Student: The target is a bacterial DUF1844 domain-containing protein: MEKHTTEPLDYPQVNFTNFVISLSTSALFQFGDFPEYEGGKAEKNLPAAKQTIDILDMLNEKTKGNLDQNEASLIQGVLYELKMRYVKEKV

The starting nanobody, numbered sequentially, is: EVQLVESGGGLVQAGGSLRLFCAASGFTSSRDAFAWLRQAPGKRREWVALIVMEDYTKYADSVKDRFTISRDNAKNTVSLQMNSLKPEDTAIYFCARLRLSSEALWGQGTQVTVSS

The two are predicted to dock like this:
């Protein structure tokens, strides 16, 4: 269904895809990819990144059988990449 | 090897508009996020706008409703439309490509100066 106008949203629309994207975005901040810092590099927060991964793991399990192909591909891809990044950061 | 080149900066009077461009040379993925950040003299670098995939966008409160980030996959570019510019928007603006599996890639920056 087409809409008459598209206005910029202050917040993303609520749906599964956007929720997963919001969590993956939080992980980007937690790995220090946005250097909002005073006089140095952005500080990593690996415990928070692990919590974000655990949340996504729980969502993936709780939603089995209820996701369309795009949703399932997204959350599984995000989980794979975040877990790989977390292992690299812990070493 | 992806490289980011910002352009479109310049001098503009307060209340004016400017459009910045970020050209990505090389391969980008639909899961890549792109961001604009800025750094004013003597101040901390701050994020300005973020776009993930095609239509998931977020903005810093200081630029909300004045700036619009967009992505043109055909031209492999990201742009920032800046309206109602204020002197406090004066900064070097950086484009960044963000990927979940690796550290961010940064451009060289483009200067935006807003005169009163």
């Amino acid at each position: 269904m087409e809409k008459h106008t598209t206005e910029p949203l202050d917040y993303p629309q609520v749906n599964f895809t956007n929720f997963v994207i919001s969590l993956s975005t939080s992980a980007l901040f937690q790995f220090g990819d946005f250097p909002e810092y005073e006089g140095g590099k952005a500080e990593k927060n690996l415990p928070a990144a692990k919590q974000t991964i655990d949340i996504l793991d729980m969502l993936n399990e709780k939603t089995k059988g209820n996701l369309d192909q795009n949703e399932a591909s997204l959350i599984q891809g995000v989980l794979y990449e975040l877990k790989m990044r977390y292992v690299k950061e812990k070493v | 090897e992806v490289q980011l080149v910002e352009s479109g900066g310049g001098l503009v009077q307060a209340g004016g508009s400017l459009r910045l461009f970020c050209a990505a040379s090389g391969f980008t993925s639909s899961r890549d996020a792109f961001a604009w950040l800025r750094q004013a003299p003597g101040k901390r670098r701050e994020w300005v706008a973020l776009i993930v995939m095609e239509d998931y966008t977020k903005y810093a409160d200081s630029v909300k409703d004045r700036f619009t980030i967009s992505r043109d996959n055909a031209k492999n570019t990201v742009s920032l439309q800046m309206n109602s510019l204020k002197p406090e928007d004066t900064a070097i603006y950086f484009c960044a490509r963000l990927r979940l599996s690796s550290e961010a890639l940064w451009g060289q920056g483009t200067q935006v100066t807003v005169s009163s």

Tutor: Every binding verdict here rests on how the interface fares in a predicted structure, so neither structures nor outcomes are measured.

Student: What do the binder mutations T28I, V52A, L98V and A104P do?

Tutor: V52 packs against target I21 and L98 against target L28 and F34, while A104 grazes target D33 and T28 has no steady partner. The mutant is less likely to bind, by the model, and has no reliable pose. Shortening two hydrophobic side chains may loosen the fit.

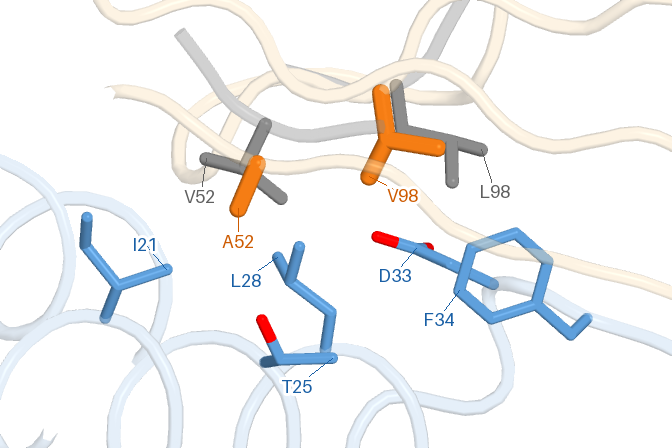
L98V and V52A near target I21, L28 and F34, with old side chains gray, new ones orange and target residues blue. In every panel, a dashed line is a polar contact in that particular model; a bond that most other predictions lack is treated as absent in the text.

Student: And V52S with L98V and A104P?

Tutor: The same contacts are at stake, and binding again becomes less likely, by the model. The pose is uncertain. Serine may suit greasy target I21 poorly, but the shared mutations could equally be responsible.

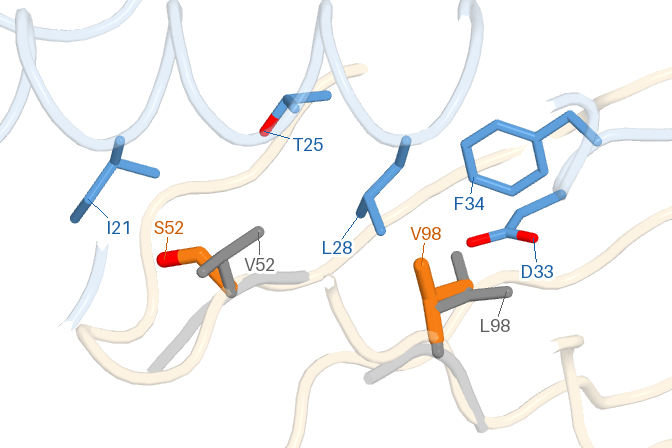
L98V and V52S overlaid on the parent's pose near target I21, L28 and F34.

Student: What about A35L, L50H, L98V and E103W?

Tutor: A35 and L98 touch target F34, L50 meets target T25, and E103 brushes target D33 and R85. The model rates this mutant less likely to bind and cannot place it confidently. L98V is common to these setbacks, but never appears alone.

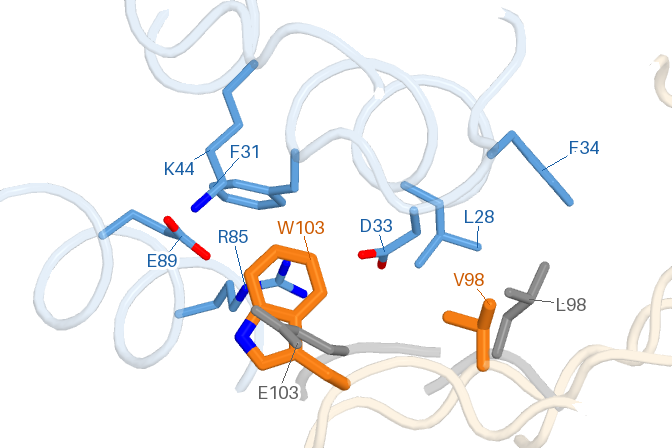
E103W and L98V overlaid on the parent's pose near target D33, F34 and R85.

Student: How does A33V, R99A, E103R and A104P fare?

Tutor: A33 has no steady contact; the other three, in CDR3, skim target D33, with R99 and E103 also near target R85. This mutant is more likely to bind, by the model, and becomes the parent sequence. V33 now packs on target L28, P104 on target D33, and binder R31 on target L74. Added packing may outweigh a lost backbone hydrogen bond from L100 to target R85.

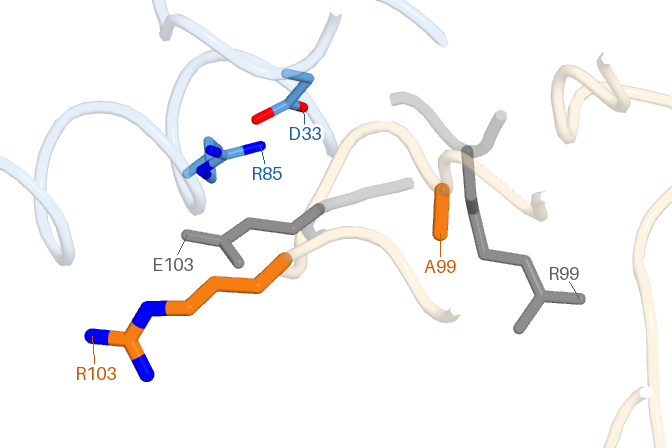
R99A and E103R beside target D33 and R85.

Student: What happens with L98N alone?

Tutor: In this parent, L98 lies against target D33 and F34. The model finds the mutant far more likely to bind, making it the parent sequence. N98 packs on target L28 and F34, while binder A35 gains target F34 and framework W47 gains target F29 and F34. Perhaps a compact polar residue suits the neighboring aspartate and lets the framework settle against those rings.

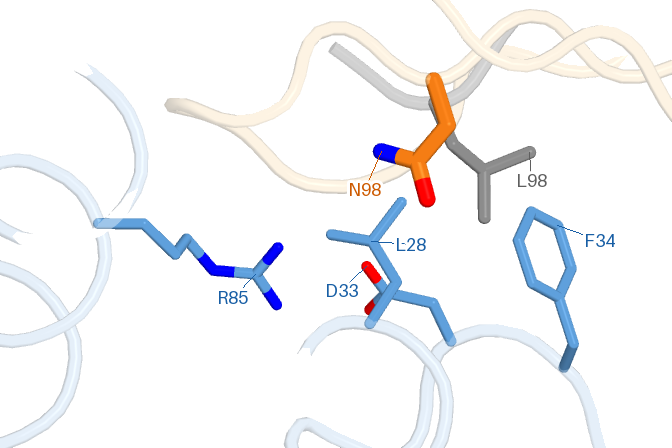
L98N among target L28, D33, F34 and R85.

Student: And S102D?

Tutor: S102 hydrogen-bonds through its backbone to target R85. The mutant is about as likely to bind, by the model, so the parent sequence stays. D102 keeps that bond and adds a salt bridge to target K88, whose benefit may be offset by the cost of shedding water.

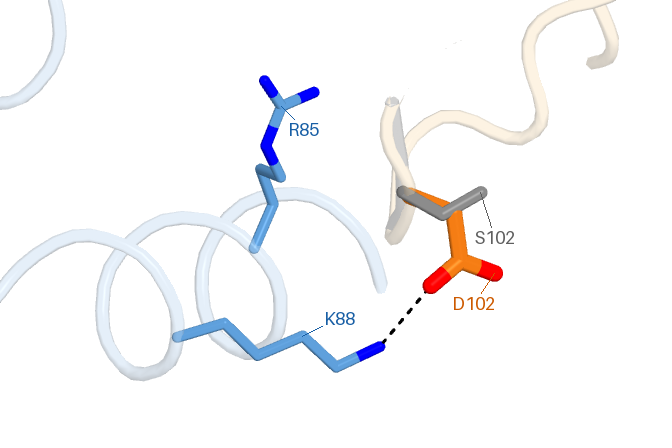
S102D beside target R85 and K88.

Student: What of R31N, A96M and N98Y?

Tutor: R31 packs on target L74, G77 and V78 and forms a salt bridge with target E81. N98 touches target L28 and F34; A96 has no steady partner. Binding is far less likely, by the model, with no trustworthy pose. Losing arginine's reach or crowding position 98 could explain it.

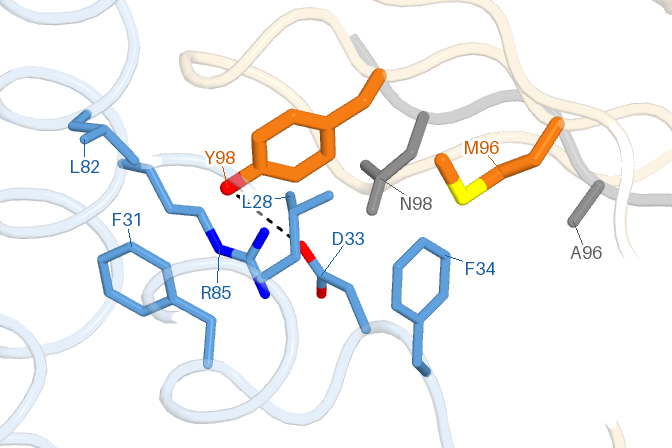
N98Y and A96M near target L28, D33 and F34.

Student: Suppose the only mutation is S102W?

Tutor: That replaces the serine whose backbone bonds to target R85. The model judges it much less likely to bind and finds no convincing pose. Since aspartate is tolerated, tryptophan is probably too bulky or greasy for this charged spot.

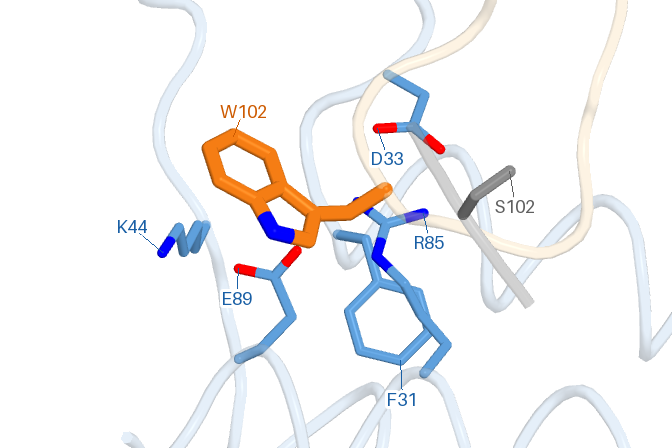
S102W overlaid on the parent's pose near target K44, R85 and E89.

Student: How about Y56G, N98Y, L100V and P104R?

Tutor: Y56 in CDR2 covers target P12, N18, I21 and S22, and L100 nestles among target S24, L28, V78, E81 and L82. N98 meets target L28 and F34, and P104 target D33. This mutant is far less likely to bind, by the model, and its placement is unresolved. Shrinking both 56 and 100 plausibly removes too much packing.

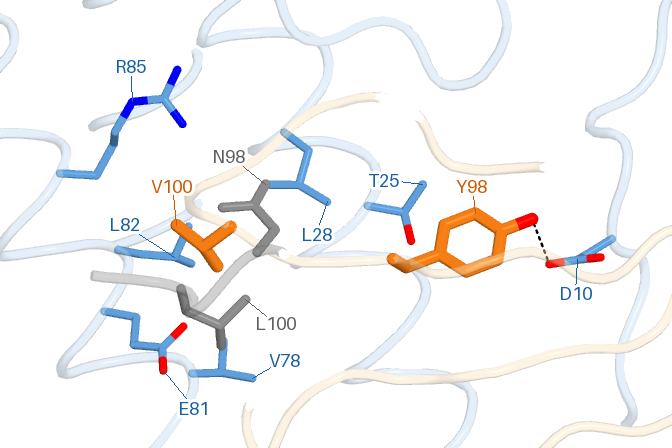
L100V and N98Y near target L28, V78, L82 and R85.

Student: And L50S, Y56W and S102G?

Tutor: L50 now rests on target F29, Y56 covers the patch around target I21, and S102 bonds to target R85. By the model, the mutant is much less likely to bind. Without a dependable pose, lost leucine packing, an oversized ring and a floppier loop all remain possible causes.

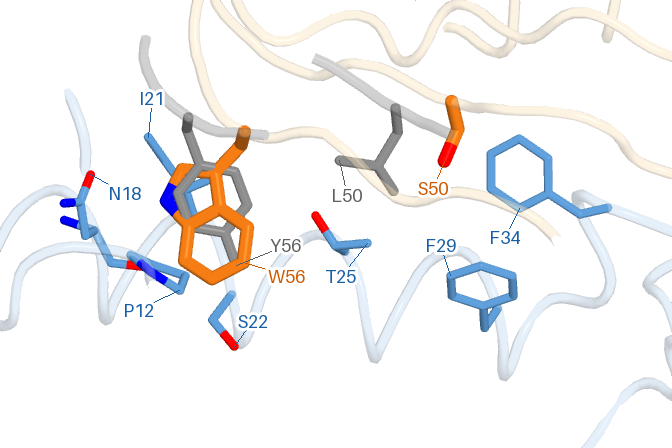
Y56W and L50S overlooking target N18, I21, S22 and F29.

Student: What comes of L50M, N98G, L100V and S102N?

Tutor: L50 touches target F29, N98 target L28 and F34, L100 the pocket around target V78, and S102 target R85. Binding becomes far less likely, by the model, and no pose is secure. Valine may underfill the pocket, though nothing isolates it.

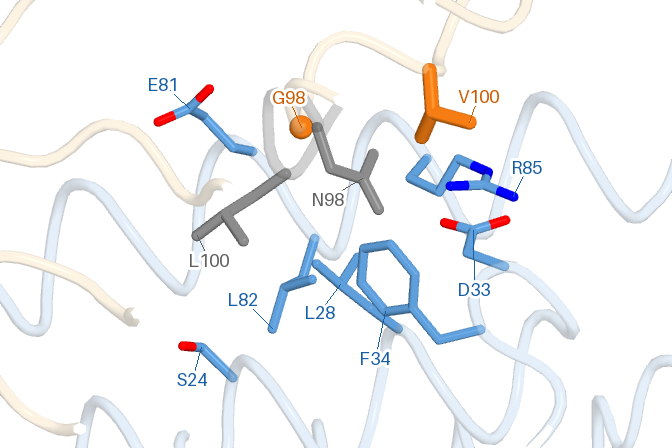
L100V and N98G overlaid on the parent's pose near target L28, F34 and L82.

Student: What about T28V, F34M, M53L and L100W?

Tutor: The binder's T28 and F34 make no steady contact, M53 touches target T17 and I21, and L100 occupies that pocket. The model makes this mutant more likely to bind, so it becomes the parent sequence. W100 keeps leucine's partners and adds target T25, while L53 retains only target I21. Binder L50 gains target F34, and R31 trades its salt bridge for a hydrogen bond to target S73. A fuller pocket is a plausible reason, but four residues change together.

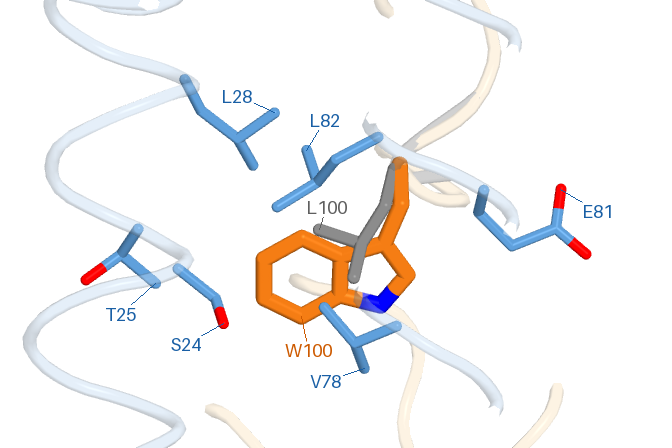
L100W among target S24, T25, L28, V78, E81 and L82.

Student: And R103N by itself?

Tutor: R103 sits near target K44 and R85, both positive like itself. The mutant is far less likely to bind, by the model. N103 has no steady partner, the pose shifts, and binder V33, L37 and E46 lose packing. Arginine's own contacts don't explain this, since removing repulsion would ordinarily help.

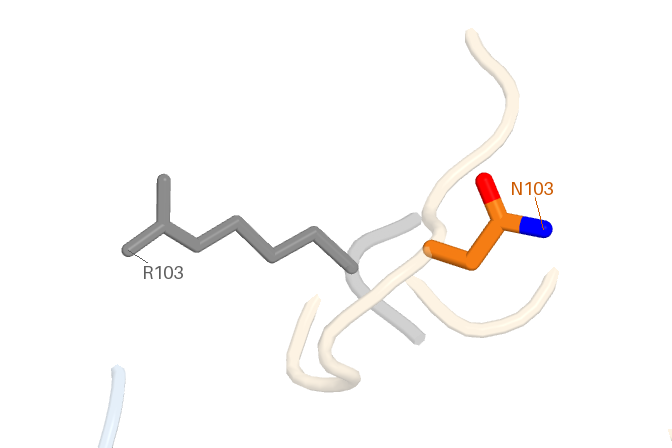
R103N, with the parent binder overlaid on the mutant's pose.

Student: What does L50T do?

Tutor: L50 packs against target F29 and F34. With threonine, the model considers binding much less likely. T50 holds neither ring, and binder E46 loses target Y37. Threonine is probably too short and polar for this aromatic patch.

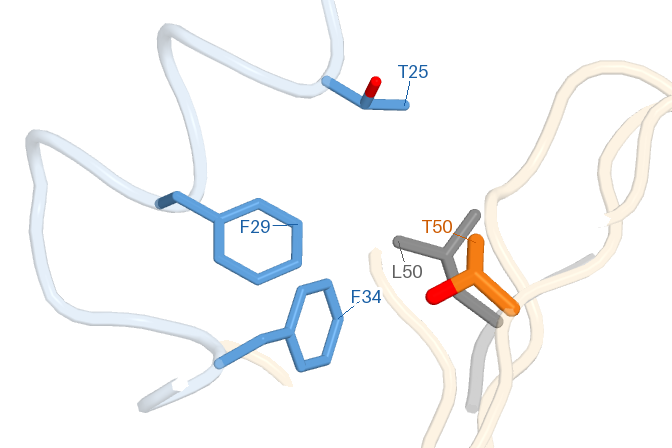
L50T near target T25, F29 and F34.

Student: How do R31L, W100L and S102G turn out?

Tutor: R31 touches target S73 and L74, W100 fills the pocket, and S102 bonds to target R85. This mutant is far less likely to bind, by the model. L31 keeps only target L74, L100 loses target T25, and binder L50 leaves target F34, although G102 preserves the backbone bond. Several small losses may add up.

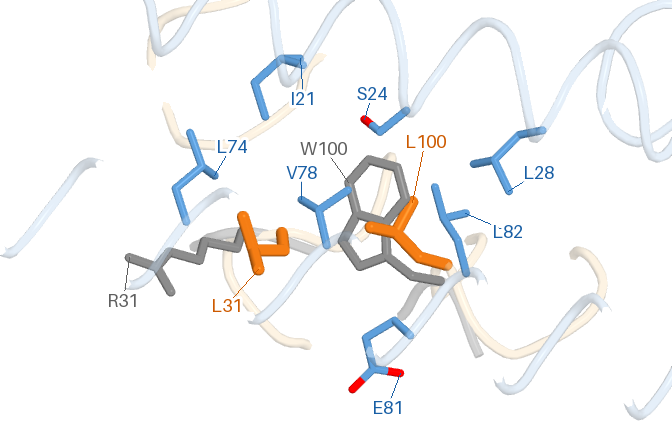
W100L and R31L near target L28, L74, V78 and L82.

Student: What about A99N, S102D and P104N?

Tutor: A99 grazes target E81, S102 bonds to target R85, and P104 packs on target D33. The mutant is more likely to bind, by the model, and becomes the parent sequence. N99 still only grazes, D102 adds the salt bridge to target K88, and N104 hydrogen-bonds to target D33's backbone. Binder W47 also gains target E36. S102D alone made little difference earlier, so the gain may come from the asparagines or the combination.

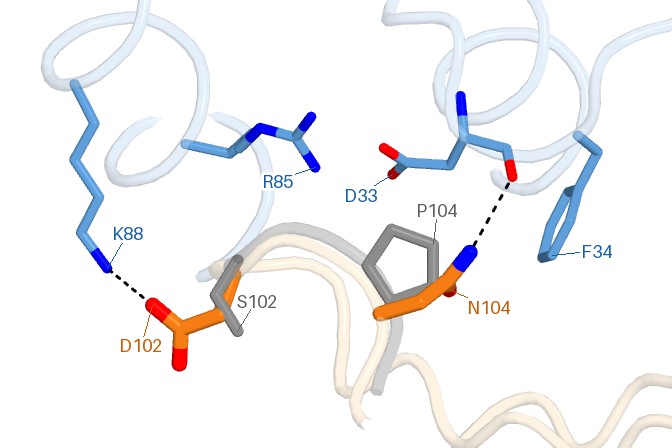
S102D and P104N near target D33, R85 and K88.

Student: And L53A, Y56A, N99F and D102S?

Tutor: L53 and Y56 share target I21, with Y56 also covering target P12, N18 and S22. N99 skims target E81, and D102 engages target R85 and K88. The model rates the mutant far less likely to bind, with no settled pose. Serine was tolerated at 102 before, so suspicion falls on the stripped CDR2 packing or the bulky F99.

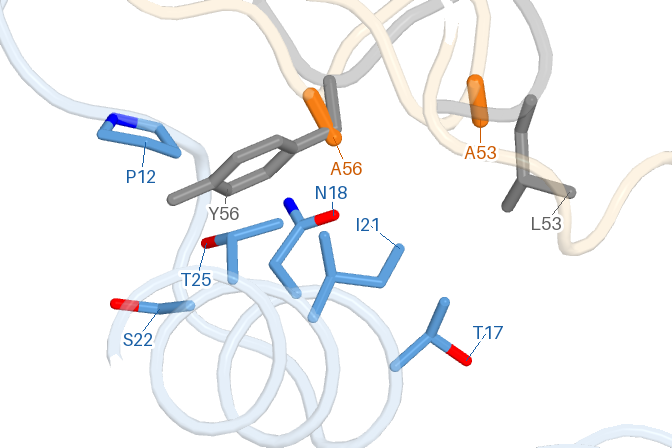
Y56A and L53A overlaid on the parent's pose near target P12, N18, I21 and S22.

Student: Which design comes out best overall?

Tutor: The parent sequence carrying T28V, A33V, F34M, M53L, L98N, R99N, L100W, S102D, E103R and A104N. Its predicted interface is confident, and by the model it is far more likely to bind than the start: EVQLVESGGGLVQAGGSLRLFCAASGFVSSRDVMAWLRQAPGKRREWVALIVLEDYTKYADSVKDRFTISRDNAKNTVSLQMNSLKPEDTAIYFCARNNWSDRNLWGQGTQVTVSS

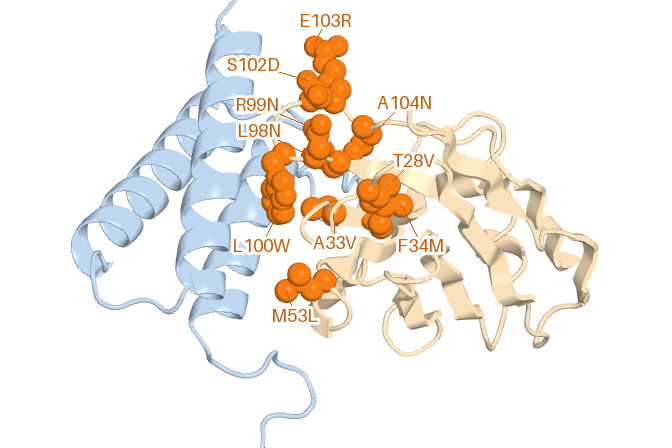
The final complex, with the target pale blue, the binder pale orange and side chains that differ from the start as orange spheres.

Student: So what does this target want from a binder?

Tutor: The predictions favor hydrophobic packing on three patches. Binder W100 fills the pocket lined by target L28, V78 and L82. Binder W47 and L50 cover target F29 and F34. Binder V52, L53 and Y56 surround target I21.

Around those patches they favor polar residues: R31 reaching target S73, N98 and N104 hydrogen-bonding to target D33, and serine or aspartate at 102 by target R85. Arginine is preferred to asparagine at 103, for unclear reasons.

The clearest things to avoid, from single mutations, are leucine at 98, threonine at 50, tryptophan at 102 and asparagine at 103. Shrinking 52, 53, 56 or 100 also looks unfavorable, though that evidence comes only from combined mutations.